The target was the two-component system response regulator NreC from Mucilaginibacter.

Target sequence: MYTEKVRTFTKREMEVLDLIGEGFSSKQIAGKLFISINTVETHRRHMLEKMEVKNSMQLIRRATHALLLTESGF

Starting nanobody, numbered sequentially along the chain: EVQLLESGGGEVQPGGSLRLSCAASGFTVSRFNMHWYRQAPGKQREWVSTIYPAGLTDYAESVKGRFTISRDNAKNTLYLQMSSLRAEDTAVYYCARNKFFGSDDLVWGQGTLVTVKP

All structures and binding effects described here were predicted by computation, and none was measured.

## Step 1: H35M

H35M placed methionine at a CDR1 position where histidine lay against target L68. The variant ranked lower than the starting design and was set aside. M35 still touched L68, so the contacts did not explain the decline.

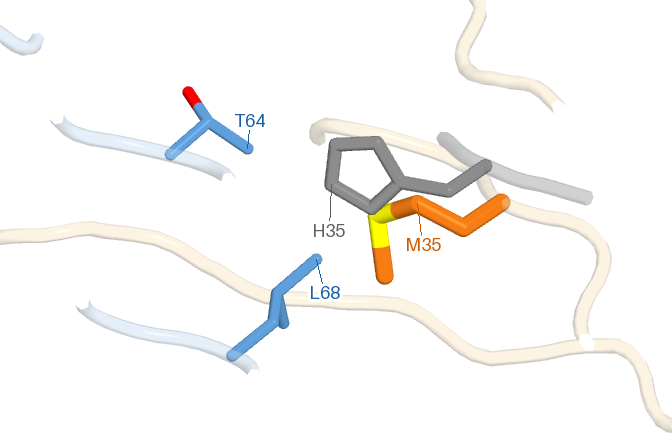
H35M is shown with target T64 and L68, with the old side chain in gray, the new one in orange and target residues in blue. In every panel, a dashed line is a polar contact in that particular model; the text follows the consensus of the predictions, so the two can differ.

## Step 2: P53A and F101L

P53A changed a CDR2 proline that touched target G21 and E22. F101L changed a CDR3 residue that packed against target K11, M14 and E15 and hydrogen-bonded to D18 through its backbone. Predicted affinity decreased sharply, and the starting design was retained. No reliable binding pose emerged, and the loss could not be assigned to either mutation alone.

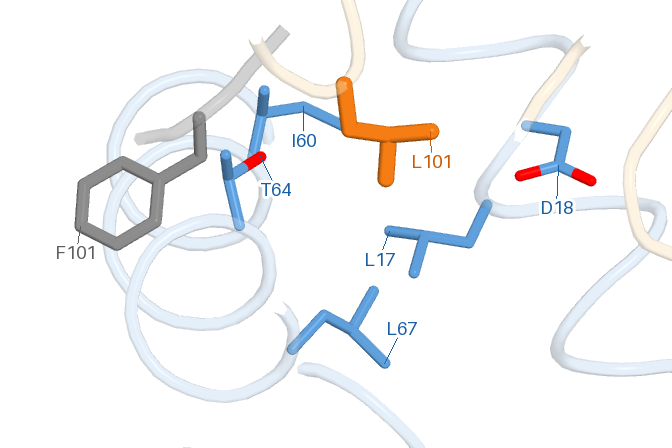
F101L is shown near target L17, D18, I60, T64 and L67, with the old binder superimposed on the new pose.

## Step 3: F101Q

F101Q exchanged the ring lying on target K11, M14 and E15 for a polar amide. This variant ranked far lower than the starting design and was dropped. The binder could not be placed with confidence. Position 101 probably needed a nonpolar side chain to cover target M14 and the hydrocarbon portions of its charged neighbors.

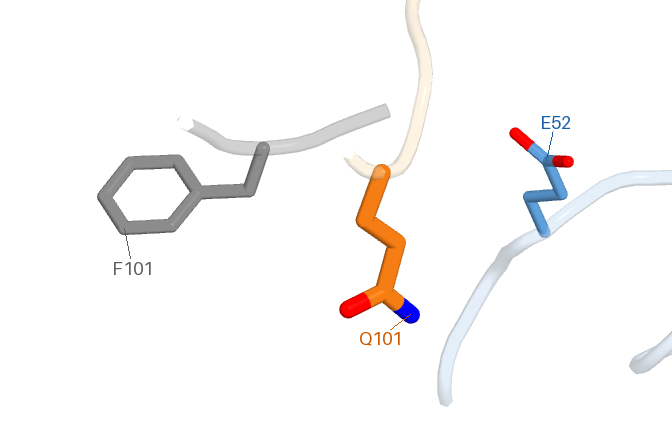
F101Q is shown near target E52, with the old binder superimposed on the new pose.

## Step 4: L106K

In CDR3, L106K replaced a leucine that contacted target L68 and E71. Predicted affinity increased, making this the best design so far. K106 packed against target L67 and L68 and hydrogen-bonded to the backbone of L67, while binder F100 gained contact with target I60. Lysine may have suited the site because its longer chain kept nonpolar contact while adding a polar tip near acidic E71.

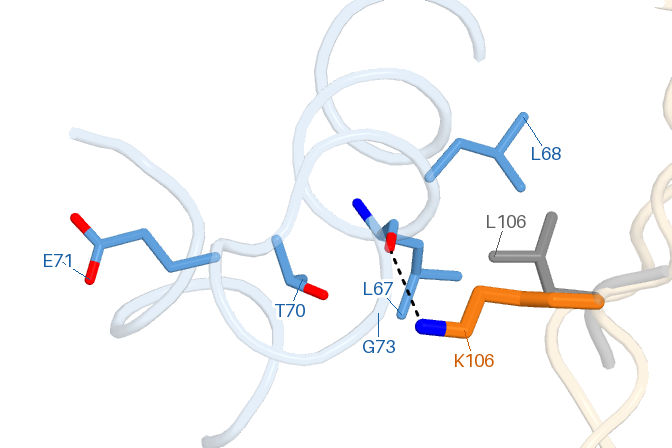
L106K is shown with target L67, L68, T70, E71 and G73.

## Step 5: N33I

N33I introduced isoleucine in CDR1, where asparagine only grazed target I60 and T64. The mutation was predicted to stabilize the complex and was carried forward with K106.

I33 packed against target I60, and the pose shifted. Binder F32 met target E22, binder Y37 hydrogen-bonded to target E71, and binder W47 reached target L68. Binder H35 lost contact with target T64, as did binder P53 with target G21 and E22. A hydrophobic match to I60 was a plausible source of the gain, although the rearranged contacts may also have contributed.

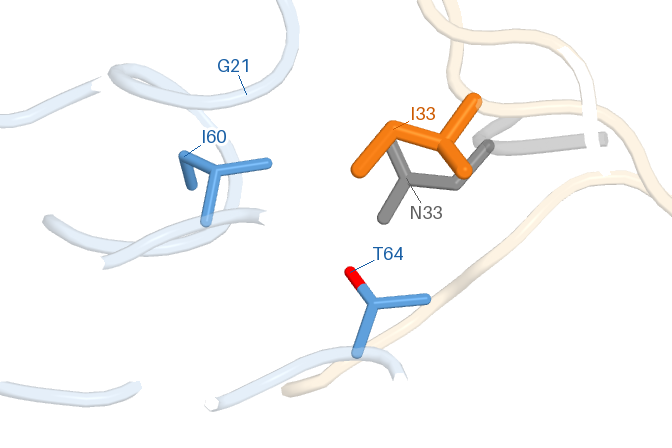
N33I is shown with target G21, I60 and T64.

## Step 6: F32Y

F32Y added a hydroxyl to the CDR1 ring resting on target E22. Predicted affinity was essentially unchanged, and phenylalanine was kept. Y32 rested on the same residue, suggesting that the ring supplied the contact and the hydroxyl added little.

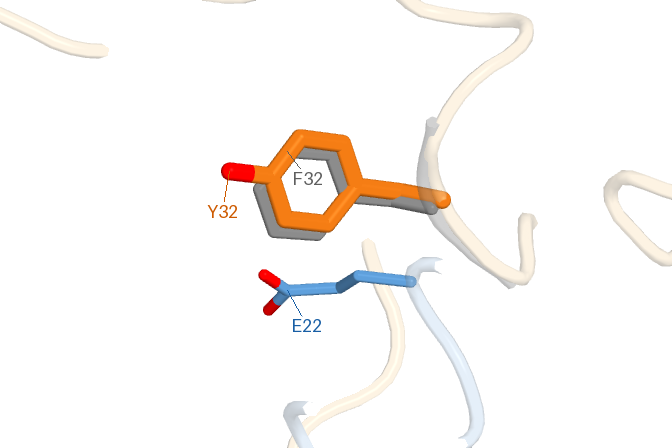
F32Y is shown beside target E22.

## Step 7: S103A

S103A removed the hydroxyl from a CDR3 serine in marginal contact with target L67 and E71. The variant ranked about level with the best design so far and was not adopted. A103 had no persistent contact with the target, so the serine had probably contributed little.

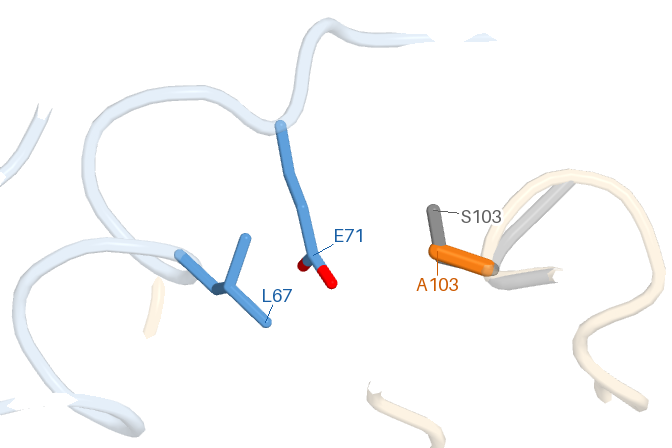
S103A is shown with target L67 and E71.

## Step 8: S103N

S103N put a larger polar side chain in place of the same serine, at the fringe of target L67 and E71. Predicted affinity stayed about the same, and serine remained. N103 packed against L67 and hydrogen-bonded to E71. These additions may have been offset by the cost of displacing water from the polar groups.

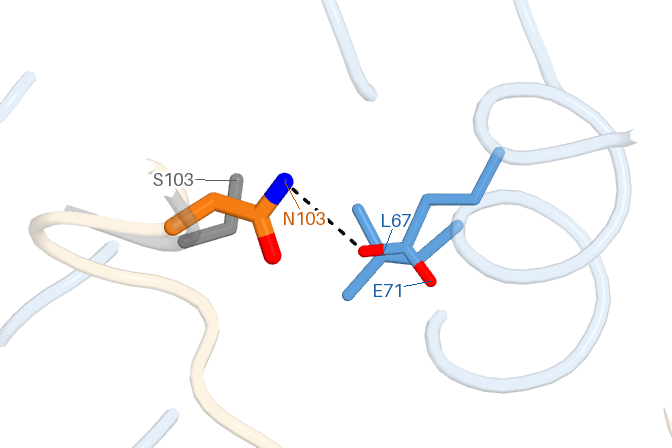
S103N is shown with target L67 and E71.

## Step 9: T50W

T50W substituted tryptophan for a CDR2 threonine that only brushed target L68. It was predicted to destabilize the complex strongly and was discarded. The model gave no dependable pose. The bulky indole may have had too little room, since light contact with a target does not imply an empty pocket.

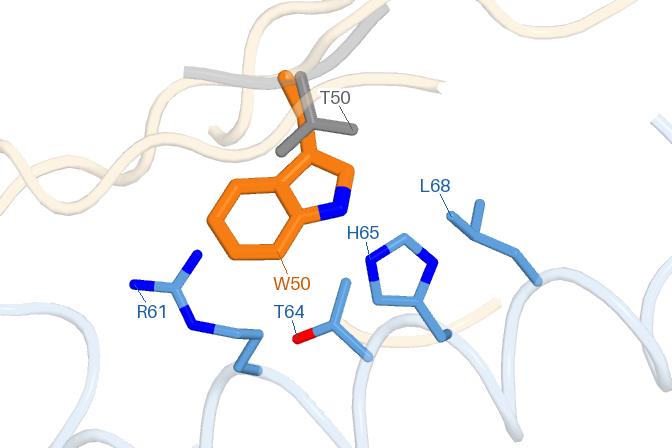
T50W is shown with target R61, T64, H65 and L68.

## Step 10: D58Y and F100H

D58Y replaced the CDR2 aspartate that formed a salt bridge with target R61. F100H replaced the CDR3 residue that packed against target M14, L17, D18, A63, T64 and L67, with a hydrogen bond from its backbone to D18. Predicted affinity was far lower, and neither mutation was kept.

The resulting pose was uncertain. Removing a charge pair and putting a polar ring on a largely hydrophobic patch were both plausible causes, but this step did not separate them.

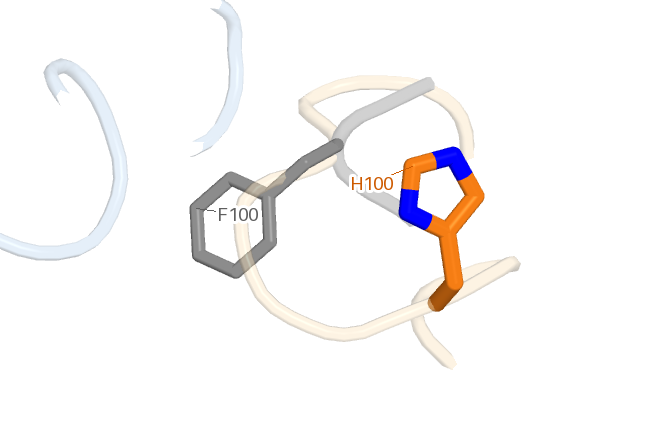
F100H is shown with the old binder superimposed on the new pose and no target residue near enough to draw.

## Step 11: I33K

I33K put lysine at the CDR1 position where isoleucine lay against target I60. The variant ranked far lower, so I33 stayed. No confident binding geometry was obtained. Burying a charge beside I60 was probably costly, consistent with hydrophobic isoleucine also ranking above polar asparagine here.

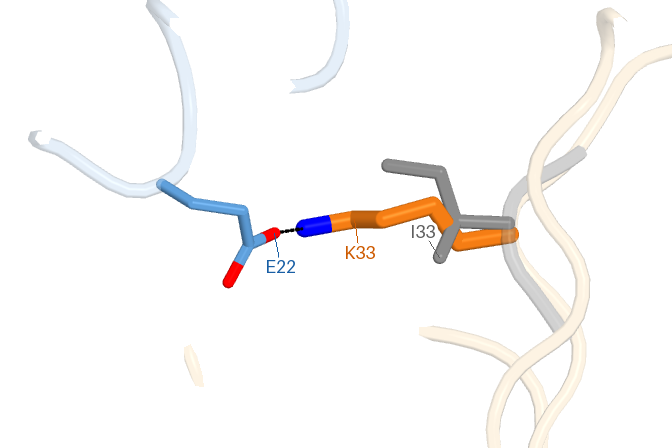
I33K is shown near target E22, with the old binder superimposed on the new pose.

## Step 12: R31N

R31N shortened a CDR1 side chain that hydrogen-bonded to the backbone of target E22 and lay against F24. The ranking hardly moved, and arginine was retained. N31 made only glancing contact with target G21 and E22, suggesting that the arginine's interactions added little to predicted affinity.

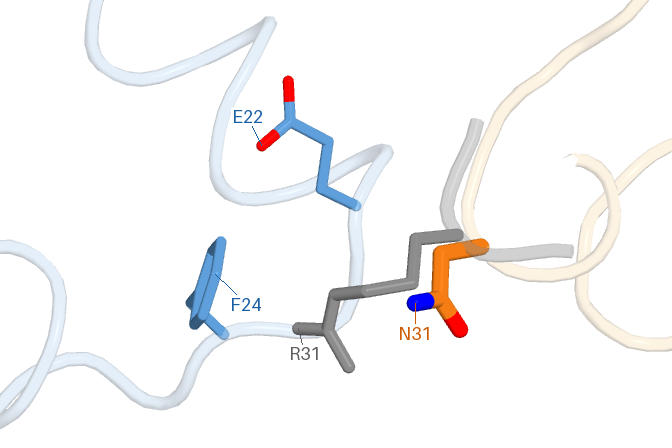
R31N is shown with target E22 and F24.

## Step 13: F101L and K106W

F101L replaced the ring on target K11, M14 and E15, while K106W replaced a lysine that by then formed a salt bridge with target E71. Predicted affinity was higher, and the double mutant became the best design so far.

L101 preserved the packing and the hydrogen bond from its backbone to target D18, and W106 lay against target E71. Binder K99 gained contact with target D18, binder F100 regained target I60 but lost M14, and binder Y37 lost its hydrogen bond to target E71.

Leucine apparently supplied the nonpolar surface that glutamine lacked, and tryptophan may have offered broader packing, but neither could be credited alone. The tolerance of L101 here cast suspicion on P53A in step 2, although the background sequences differed.

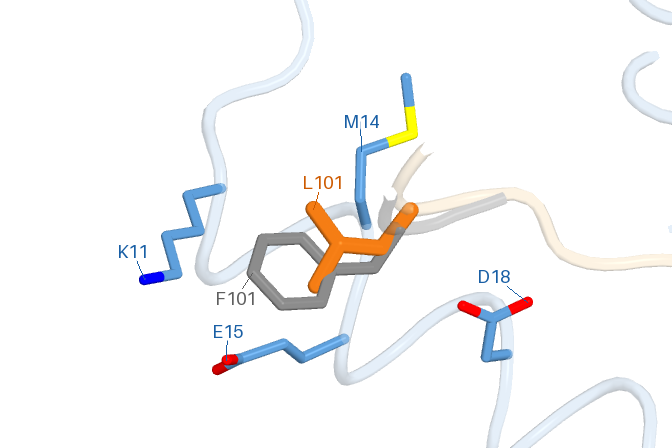
F101L is shown with target K11, M14, E15 and D18.

## Step 14: N98D

N98D introduced a negative charge at a CDR3 position that lightly touched target T64 and L67. Predicted affinity decreased greatly, and the mutation was rejected. No trustworthy pose was available, and the sparse original contacts did not explain the loss. The charge may have been poorly accommodated near the interface or may have disturbed the loop.

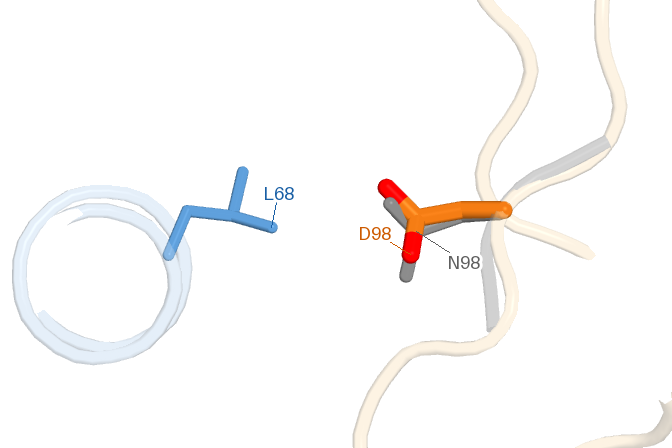
N98D is shown near target L68, with the old binder superimposed on the new pose.

## Step 15: D58L

D58L replaced the aspartate that formed a salt bridge with target R61 and both hydrogen-bonded to and packed against H65. The variant ranked far lower, and D58 was kept.

L58 touched target R61 and T64 in a shifted pose. Binder Y52 left target R61 for contact with G21 and a hydrogen bond to T64, and binder L101 reached target L17. Binder R31 and F32 lost their packing against target F24 and E22, respectively. The new contacts apparently could not compensate for the carboxylate's polar interactions, which D58Y had also removed.

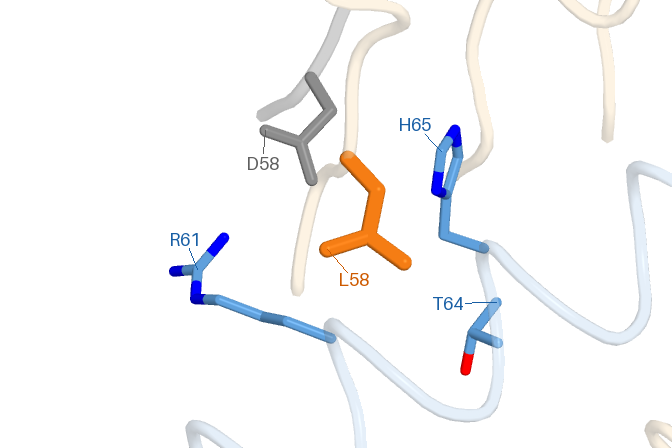
D58L is shown with target R61, T64 and H65.

## Step 16: R31K and L56D

R31K altered the arginine that contacted target F24 and the backbone of E22, and L56D altered a CDR2 leucine resting on target R61. Together they were predicted to destabilize the complex and were not carried forward.

K31 scarcely reached target E22, while D56 touched target M57 and formed a salt bridge with R61. Binder F32 lost target E22, and binder F100 lost target I60. Because R31N had been tolerated, the loss of leucine's nonpolar packing was a reasonable suspect, but L56D was not tested alone.

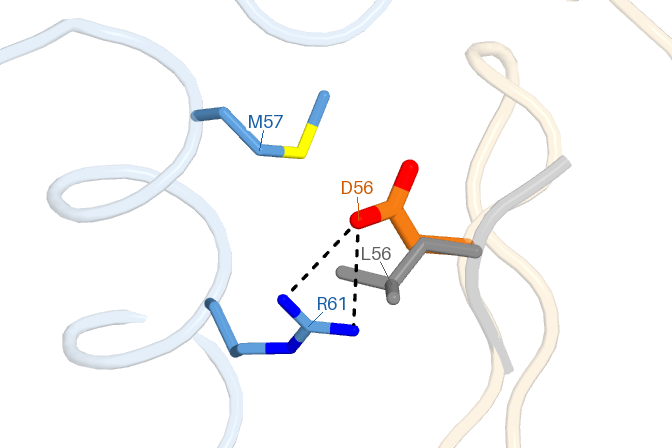
L56D is shown with target M57 and R61.

## Final design and target preferences

The best design overall came from step 13 and carried N33I, F101L and L106W relative to the start. It ranked far higher than the starting design, and its interface was predicted with confidence.

Final sequence: EVQLLESGGGEVQPGGSLRLSCAASGFTVSRFIMHWYRQAPGKQREWVSTIYPAGLTDYAESVKGRFTISRDNAKNTLYLQMSSLRAEDTAVYYCARNKFLGSDDWVWGQGTLVTVKP

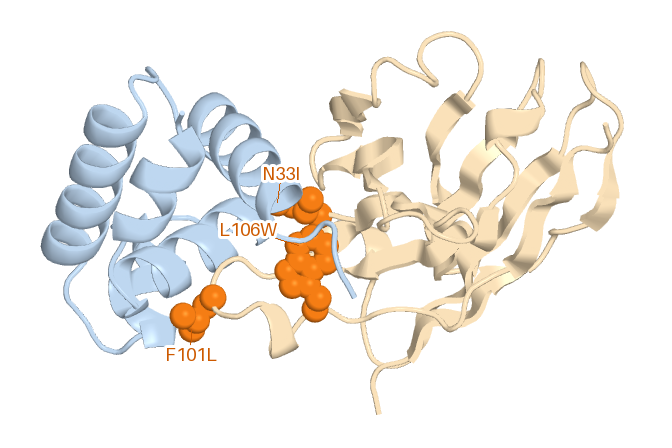
The final complex is shown with the target in pale blue, the binder in pale orange and the side chains that differ from the start as orange spheres.

The predictions favored hydrophobic coverage of this mostly helical site, supported by specific polar contacts. Binder F100 spanned target L17, D18, I60, A63, T64 and L67, and the backbones of binder residues 100 and 101 hydrogen-bonded to target D18. The preferred binder side chains were leucine or phenylalanine at 101, isoleucine at 33 against target I60, and aspartate at 58 against target R61 and H65. At 106, beside target E71, lysine ranked above leucine, and tryptophan paired with L101 ranked higher still. Binder H35, Y37 and W47 covered target L68, while binder Y52 and L56 lay against target R61.

Binder positions 32 and 103 tolerated the substitutions tried, as did 31 with asparagine. The predictions disfavored lysine at 33, methionine at 35, a bulky ring at 50, loss of the carboxylate at 58, a negative charge at 98 and a polar amide at 101. They also supported keeping P53, L56 and F100, although that evidence came only from paired mutations. An added hydrogen bond or salt bridge did not by itself ensure higher predicted affinity.